# Editing a minibinder against a UPF0301 protein

A lone tryptophan sits in a strand at this binding site, which also takes in hydrophobic side chains, charged helices and several loops. The target is the UPF0301 protein B7Y25_00995 from Pseudomonadota, possibly just one domain of it, and the binder is a 94-residue miniprotein.

Target sequence: MKFLTIPLIFKKSKISVAEKHTKLKNFKRIDVMDTNGSLVGKFLVSTPHMEDSLFFKTIILICGQDEHGVVGLILNRPLDTPSLRDLLIELKLSTISSQASSRIYFGGPVDTSRGFVLHTPDYKGPDTLEMSVEGQEFCLTNRIDVLAHISEGRGPQKFLFLLGYTGWETSQLDQELRENTWLLTDGKKDFIFEKEVSSQWDTLYRDLKINPDCLFRESGRA

Starting binder: RRFRFRTRRRSRRRQRRLRRLFDEFAEVLEAFRRSDGGDPELRRRLIEIAEEIQEEAESWFFVLLFAYWFRRFFEDPGNEEALRRLLELVEEYR

Predicted structure:
């Protein structure tokens, strides 16, 4: 049986791989946040008081902050589809690299058509942002040409590829913290690239020696 | 509850064209689904609109995701997940 190919993304047999990489550089970074903020590198960890099922048992790395709020990336929500291999195929790039079988992660519900690569500092591009988690350097790149480098074996040693992000205005975050919807804690470097995500939330609470069921909604009633 | 950032800016002309394309896309997409993909004119129009959307969109990740979900739905109009994801993607980018 023969599958019909629909040449939608590349109706343009006229575009070379090099031209695709140039066109990919038009993808803009998020302008809102500074990676030097005091909350950057910390985790927001959902509690059992979380009512939005989108955030049940999530660990969020704060990766940007400014005077108006913070943005973060969910670390433990991989997608079943698409896979990284699926996207490389759409780009007509090699999928032979073992990194091509990596999962794509749901970084949050905002701008889910925007990609981010959270990665080790052995790779840096022109717009790569740097941050520290537990004294270790991590990088954030929102350029799609990192996919071409991964397919060529020139990508970062370790990475997560995430679609979308989440964020809070300062007053909203303060309110959600007072309501014990989130636990704010120092980031843990070993949780960033952990492949076994299904138990990460439970493991983090255990490592912190916090029973999440003992957290009270709204202020100070332990 | 959650804070959302919308930092990209498109020209007003490009934005108006994309809105028209997305509206027509949704209409043709639904007609294509109701015909179970069997109407050749709807197939042709759907491909044409999808190609115009790809040319007008300024996000490479949007174009990749759009092409991925469009292919899955176009090749199998009964794929309800592909339809839902495609419409969500368009609405989010709108």
């Amino acid at each position: 049986m023969k599958f019909l190919t629909i040449p939608l993304i590349f109706k343009k047999s006229k575009i070379s791989v090099a031209e695709k990489h140039t066109k990919l550089k038009n993808f803009k970074r998020i302008d809102v946040m500074d990676t030097n903020g005091s909350l950057v590198g910390k985790f927001l960890v959902s509690t059992p008081h979380m009512e939005d099922s989108l955030f049940f048992k999530t660990i969020i790395l704060i990766c940007g902050q400014d005077e108006h709020g913070v943005v973060g990336l969910i670390l433990n929500r991989p997608l079943d589809t698409p896979s990284l291999r699926d996207l490389l195929i759409e780009l007509k790039l090699s999928t032979i690299s073992s990194q091509a079988s990596s999962r794509i992660y749901f970084g949050g519900p905002v701008d889910t058509s925007r990609g981010f690569v959270l990665h080790t500092p052995d790779y840096k591009g022109p717009d790569t942002l740097e941050m520290s988690v537990e004294g270790q350097e991590f990088c954030l790149t929102n350029r799609i040409d990192v996919l071409a480098h991964i397919s060529e074996g020139r990508g970062p040693q370790k990475f997560l590829f995430l679609l979308g992000y989440t964020g809070w205005e300062t007053s909203q975050l303060d309110q959600e913290l007072r309501e014990n919807t989130w636990l704010l804690t120092d980031g843990k470097k070993d949780f960033i690239f952990e492949k076994e995500v299904s138990s990460q939330w439970d493991t983090l609470y255990r490592d912190l020696k916090i029973n999440p069921d003992c957290l009270f909604r709204e202020s100070g009633r332990a | 509850r959650r804070f959302r950032f919308r930092t990209r800016r498109r020209s007003r002309r490009r934005q108006r064209r994309l809105r028209r394309l997305f509206d027509e896309f949704a209409e043709v997409l639904e007609a294509f689904r109701r015909s179970d993909g069997g109407d050749p004119e709807l197939r042709r129009r759907l491909i044409e609109i999808a190609e115009e959307i790809q040319e007008e969109a300024e996000s490479w990740f949007f174009v990749l995701l759009f092409a991925y979900w469009f292919r899955r739905f176009f090749e199998d109009p009964g794929n309800e997940e592909a339809l839902r994801r495609l419409l969500e993607l368009v609405e989010e980018y709108r």

Every structure and binding effect described here was computed, not measured. Each step edited the best design so far and was compared with it.

## Step 1: Phe74Met

The first edit replaced Phe74 in the binder's third helix. The starting design could not be placed reliably on the target, so this ring had no known partners.

The variant was predicted to bind better and became the best design so far. It settled onto the target with Met74 against the target's Ile6. A flexible methionine may fit beside that branched side chain more easily than a rigid ring.

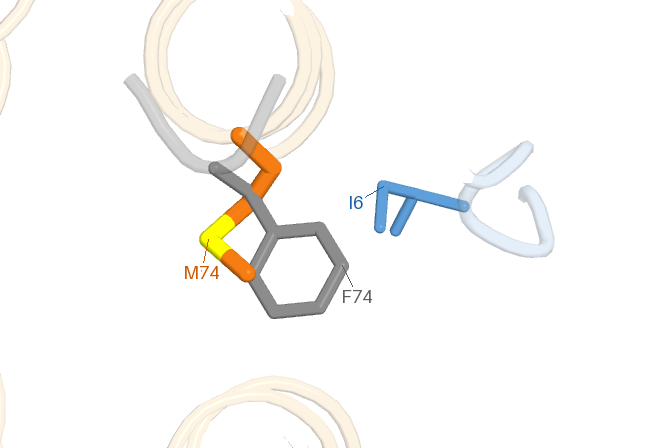
Phe74Met near the target's Ile6, with the old side chain in gray, the new one in orange and target residues in blue. Here and below, any dashes link polar atoms that lie close in one sampled model; a bond that most other predictions lack is treated as absent in the text.

## Step 2: Tyr68Ile

The binder's Tyr68, also in helix 3, lay against the target's Pro82, Asp86 and Glu90 and hydrogen-bonded to Asp86. Here it became isoleucine.

The edit was expected to reduce affinity and was dropped. The binder no longer had a dependable placement. A short, branched side chain probably could not cover the surface that the flat ring had spanned.

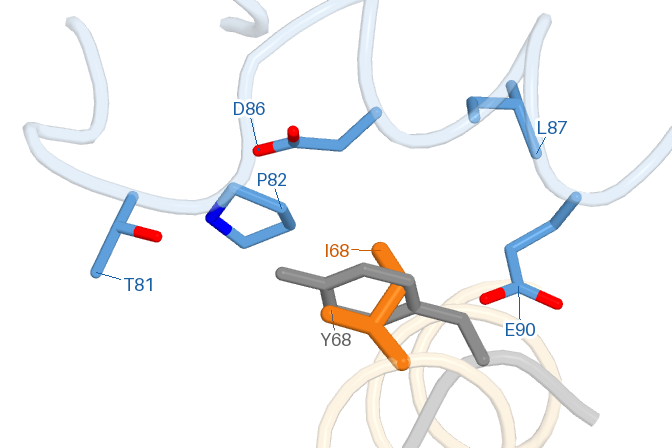
Tyr68Ile with the target's Thr81, Pro82, Asp86, Leu87 and Glu90.

## Step 3: Tyr68Met

The same tyrosine, resting on the target's Pro82, Asp86 and Glu90, was next exchanged for methionine.

This variant was also less likely to bind, by the model, and its position on the target was uncertain. Tyr68 stayed. Neither a branched nor a flexible greasy side chain had replaced it, suggesting a need for the ring, its hydroxyl or both.

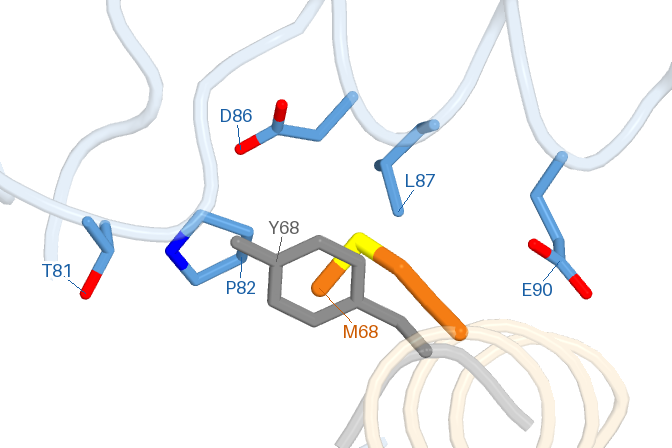
Tyr68Met beside target residues including Pro82, Asp86 and Glu90.

## Step 4: Phe70Val

Phe70, in the binder's third helix, had no consistent partner on the target. It was shortened to valine.

Predicted binding was essentially unchanged, and the edit was not kept. The new valine touched the target's Ile6, but that small hydrophobic contact apparently added little.

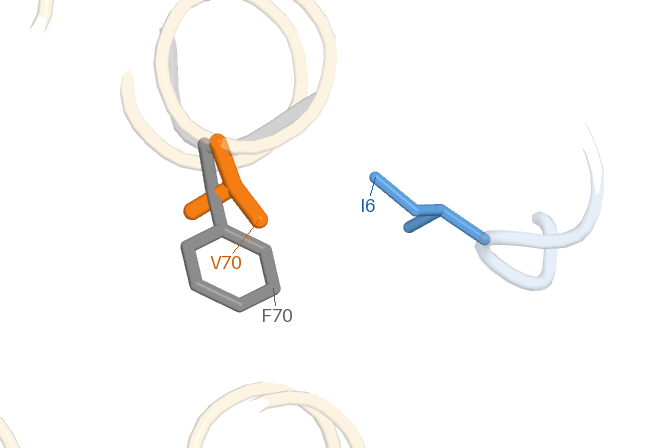
Phe70Val and the target's Ile6.

## Step 5: Arg71Glu

This edit reversed a charge in helix 3, where the binder's Arg71 leaned on the target's Ile6 and formed a salt bridge with Glu90.

Binding was predicted to be severely impaired, so arginine remained. No reliable complex emerged. The likely cause was that an attraction to the target's Glu90 had been replaced by repulsion between two acids.

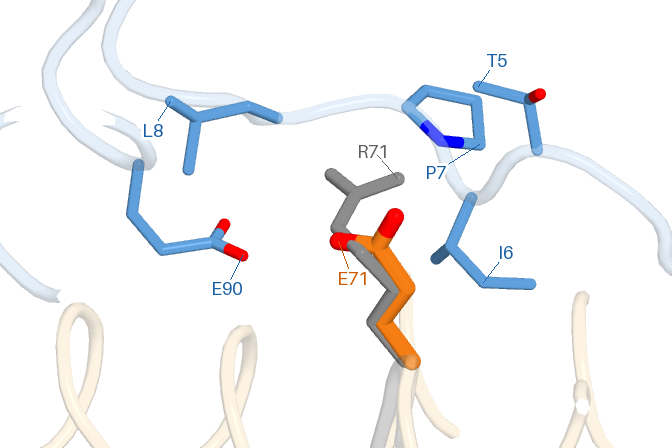
Arg71Glu, with the variant laid onto the earlier design's pose, near the target's Ile6 and Glu90.

## Step 6: Trp60Glu

The binder's Trp60, near the start of helix 3, touched the target's Phe10, Lys20, Lys23, Leu24 and Ile144. Glutamate took its place.

The edit was expected to enhance affinity greatly, and it joined Met74 in the best design so far. The binder shifted: Glu60 kept only the Ile144 contact, and the binder's Leu64 now reached Ile144 too. Perhaps the bulky tryptophan had propped the helix in a poorer position, though the contacts alone do not explain so large a gain.

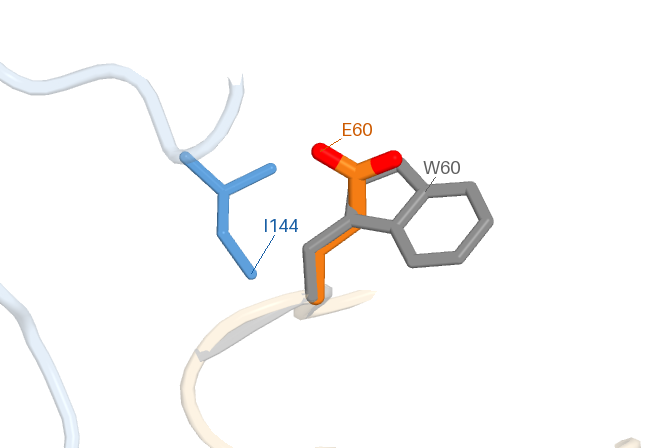
Trp60Glu near the target's Ile144, with the old binder laid onto the new pose.

## Step 7: Phe5Leu and Glu60Val

Two edits came together. Phe5, in the binder's N-terminal loop, contacted the target's Arg29, Arg114, Phe116 and Tyr165, while Glu60 rested on Ile144.

The pair was predicted to bind worse, and both were discarded. Leu5 met the target's Met33, Val71 and Tyr165, with a backbone hydrogen bond to Tyr165. Val60 touched Lys20, Leu24 and Ile144. As the binder moved, its Leu64 lost the target's Ile144 and its Ala67 lost Glu90. That looser seating of helix 3 may have been the cost, but neither edit could be blamed alone.

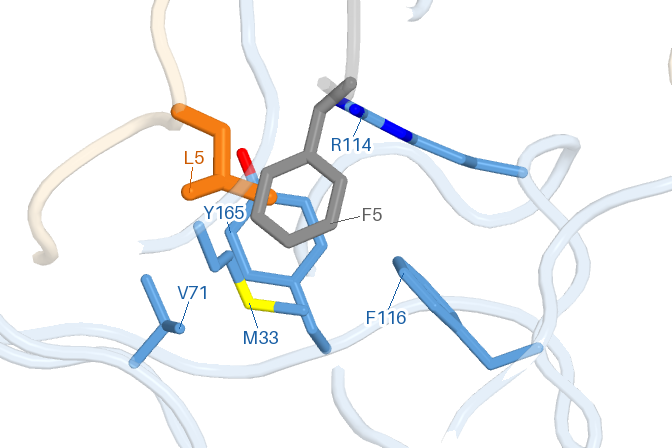
Phe5Leu with the target's Met33, Val71, Arg114, Phe116 and Tyr165, the old binder laid onto the new pose.

## Step 8: Tyr68Phe

The binder's Tyr68 now covered the target's Pro82, Asp86, Leu87 and Glu90, still hydrogen-bonding to Asp86. Phenylalanine removed just the hydroxyl.

The model rated binding about equally likely, and tyrosine was retained. Phe68 lay on the target's Thr81, Pro82, Asp86 and Leu87. In the shifted complex, the binder's Arg71 gained contact with Ile6, its Phe5 left Arg114, and its Glu81 lost a hydrogen bond to Thr81. Taken with steps 2 and 3, this suggested that the ring mattered more than the hydroxyl.

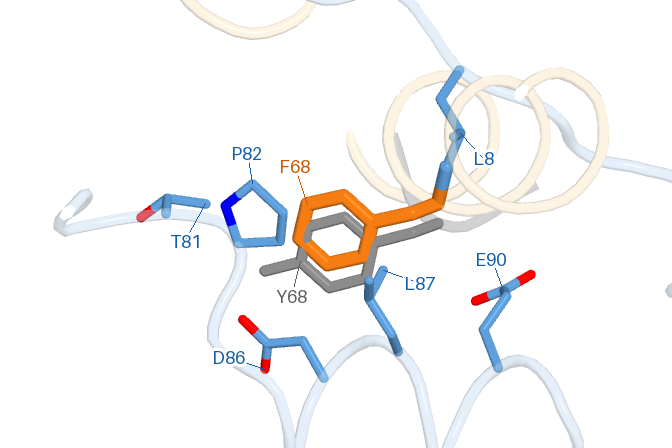
Tyr68Phe among the target's Thr81, Pro82, Asp86, Leu87 and Glu90.

## Step 9: Arg84His

Arg84, in the binder's fourth helix, made no lasting contact with the target and was changed to histidine.

Expected affinity stayed about level, so the edit was left behind. The binder moved, but His84 found no steady partner either, which probably explains the indifference.

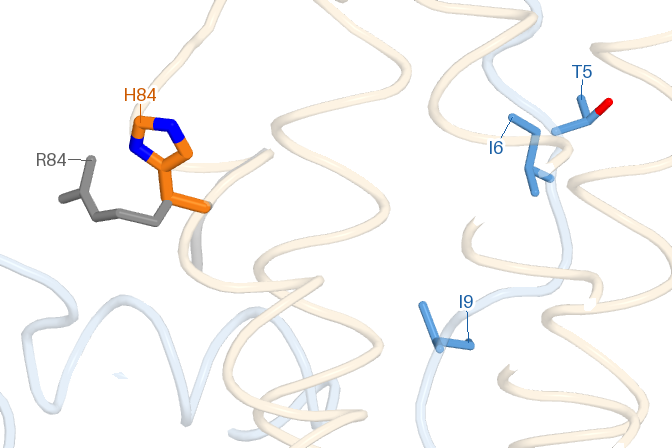
Arg84His, shown with the target's Thr5, Ile6 and Ile9.

## Step 10: Ser59Val and Phe62Tyr

The binder's Ser59, in the loop before helix 3, only grazed the target's Ser113, while Phe62 in the helix pressed against it. They became valine and tyrosine.

Together, the edits were predicted to impair binding sharply, and neither was kept. The binder lost any well-defined placement. A branched valine might have strained the turn, or the added hydroxyl might have crowded the target's loop; the two effects could not be separated.

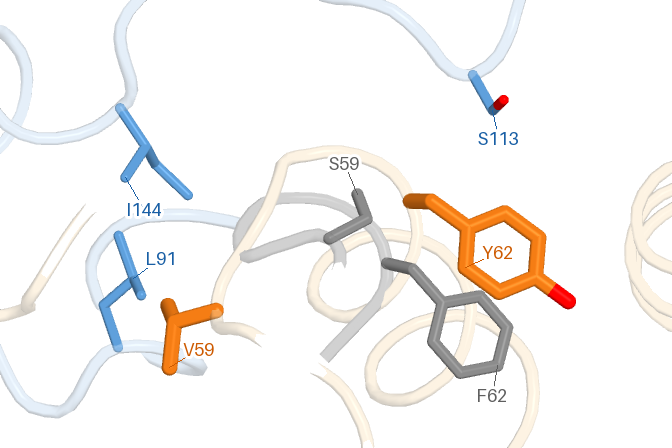
Ser59Val and Phe62Tyr with the target's Leu91, Ser113 and Ile144.

## Step 11: Glu58Asp

In the same binder loop, Glu58 had no regular target contact. Aspartate shortened it while preserving the charge.

The variant was predicted to bind about as well and was not adopted. After a shift, Asp58 brushed the target's Asn26 and Phe27, and the binder's Glu60 reached Leu24. These contacts seem to have been too marginal to matter.

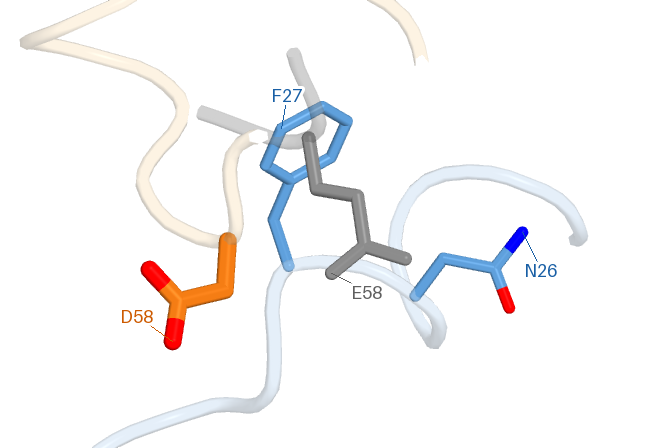
Glu58Asp near the target's Asn26 and Phe27.

## Step 12: Phe61Asn and Glu92Gln

Phe61, in the binder's third helix, nestled among the target's Gly115, Arg143, Ile144 and Phe161. Glu92, in helix 4, lay against the target's Asp111 and Thr112, hydrogen-bonding to both backbones and to Thr112's side chain, despite sharing Asp111's charge. Both were replaced by amides.

This design was far less likely to bind, by the model, and was set aside. It could not be placed with confidence. Putting a small polar asparagine in a largely hydrophobic pocket was a plausible cause, although this step alone could not show that.

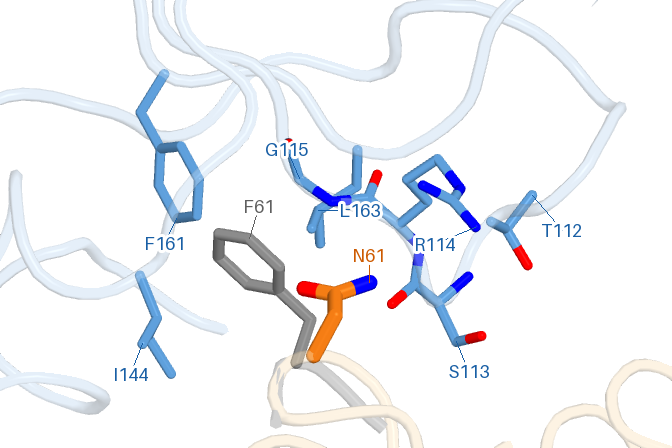
Phe61Asn near the target's Gly115, Ile144 and Phe161, with the variant laid onto the earlier design's pose.

## Step 13: Arg8Asp

Arg8, in the binder's N-terminal loop, had no stable hold on the target. Aspartate flipped its charge.

The edit had no appreciable effect on predicted affinity and was not carried forward. Asp8 was equally unengaged, though a shift brought the binder's Glu75 against the target's Phe3. Charge apparently counted for little at this position.

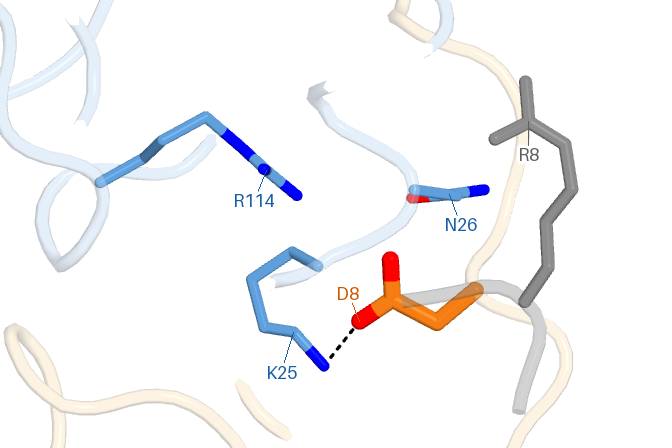
Arg8Asp with the target's Lys25, Asn26 and Arg114, the old binder laid onto the new pose.

## Step 14: Arg71Leu

The binder's Arg71, still salt-bridged to the target's Glu90, was replaced with neutral leucine.

A reduction in affinity was expected, and arginine stayed. The binder shifted so that Leu71 and Phe70 met the target's Leu8, while its Arg43 touched Phe3 and hydrogen-bonded to the backbone of Leu4. Its Ala67, however, left Glu90. The new contacts apparently did not make up for the salt bridge. This fits step 5, where an acid at the same position carried a larger predicted penalty.

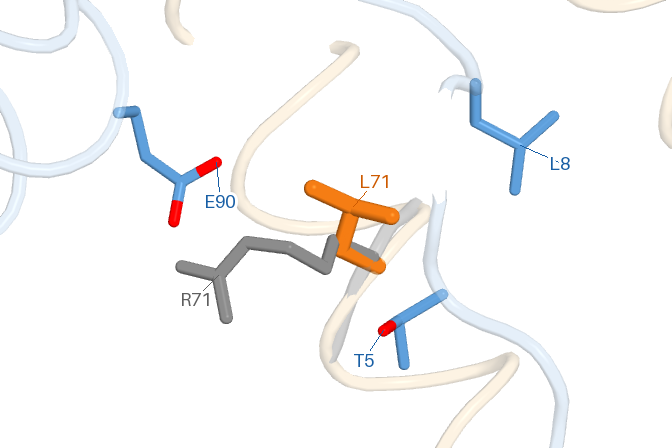
Arg71Leu with the target's Thr5, Leu8 and Glu90, the old binder laid onto the new pose.

## Step 15: Glu92Gln

This time the binder's Glu92, which gripped the target's Asp111 and Thr112, was the only residue changed.

Binding was predicted to be much the same, so glutamate remained. In a shifted complex, Gln92 hydrogen-bonded to the backbone of the target's Pro109 and kept its bonds to Thr112. Relief from repulsion may have offset the lost Asp111 contacts. The result also pointed to Phe61Asn as the main problem in step 12.

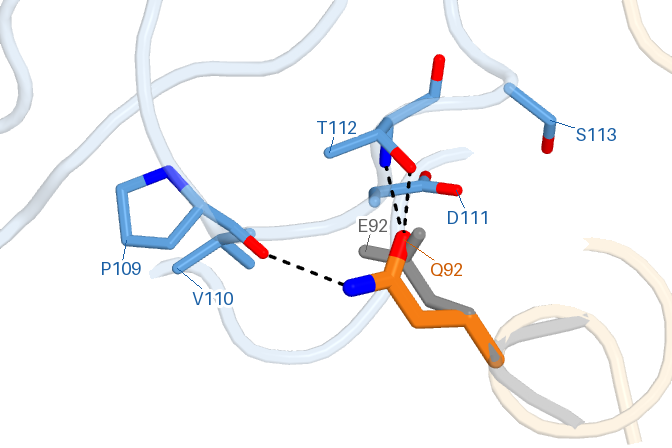
Glu92Gln beside the target's loop from Pro109 to Ser113, with the old binder laid onto the new pose.

## Step 16: Arg8Trp

The binder's Arg8, still without a steady partner, was swapped for tryptophan.

By the model, this left the likelihood of binding about where it was, and the edit was not retained. Trp8 lay against the target's Lys23, and the binder's Arg71 gained a hydrogen bond to the backbone of Ile6. A ring resting on a flexible lysine probably offered little.

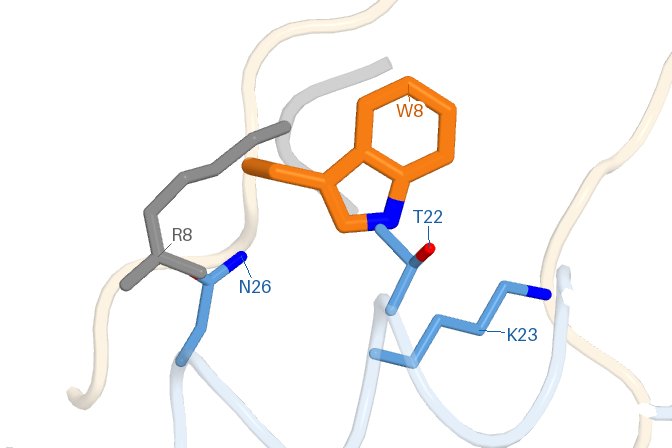
Arg8Trp with the target's Thr22, Lys23 and Asn26, the old binder laid onto the new pose.

## Step 17: Phe5Leu and Phe61Trp

The binder's Phe5, against the target's Arg29, Arg114, Phe116 and Tyr165, again became leucine. Its Phe61, among the target's Gly115, Arg143, Ile144 and Phe161, grew to tryptophan.

The pair was predicted to improve binding, and both edits were kept. Trp61 retained the old ring's partners, added the target's Arg114, Asn142 and Leu147, and hydrogen-bonded to the Asn142 backbone. Leu5 touched Phe27, Val71 and Tyr165, with a backbone hydrogen bond to Tyr165. As the binder shifted, its Arg2 formed a salt bridge with the target's Glu176, and its Phe3 made a backbone-to-backbone hydrogen bond with Gly167. A fuller pocket and a better-anchored N-terminus could both have helped, but neither edit was tested alone.

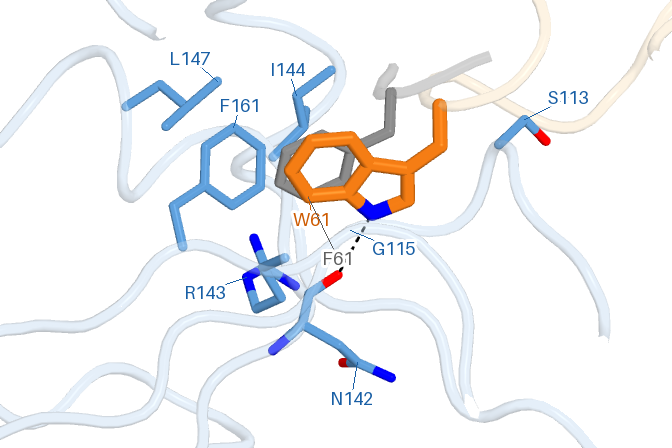
Phe61Trp among target residues including Gly115, Asn142, Arg143, Ile144, Leu147 and Phe161.

## What this target wants

The best design overall came from step 17 and carried Phe5Leu, Trp60Glu, Phe61Trp and Phe74Met. It had a confidently modelled interface and was predicted to bind far better than the start.

Final binder: RRFRLRTRRRSRRRQRRLRRLFDEFAEVLEAFRRSDGGDPELRRRLIEIAEEIQEEAESEWFVLLFAYWFRRFMEDPGNEEALRRLLELVEEYR

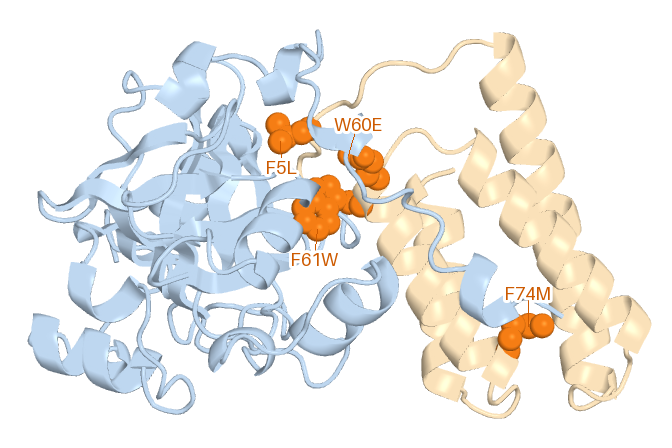
The whole final complex, with the target in pale blue, the binder in pale orange and side chains that differ from the start as orange spheres.

The predictions favor an interface built on the binder's third helix. They call for a large aromatic at binder position 61, facing the target's Ile144 and Phe161; an aromatic ring at 68, over Pro82 and Asp86; and arginine at 71, opposite Glu90. Glutamate was much preferred to tryptophan at 60. Methionine beat phenylalanine at 74, although its early Ile6 contact was absent from the final model. The binder's Leu64 and Leu65, never edited, supplied hydrophobic contact around the target's Leu87.

Both ends of the binder added support in the model. Its Arg2 paired with the target's Glu176, its Phe3 lay against Trp168, and its Leu5 sat by Tyr165. At binder position 92, either glutamate or glutamine could hydrogen-bond to the target's Thr112.

The predictions argue against an acid or leucine at binder position 71, aliphatic side chains at 68, the Val59 and Tyr62 combination, and probably a small polar residue at 61. The edits tried at the largely unengaged positions 8, 58, 70 and 84 made little predicted difference, even when they added a contact.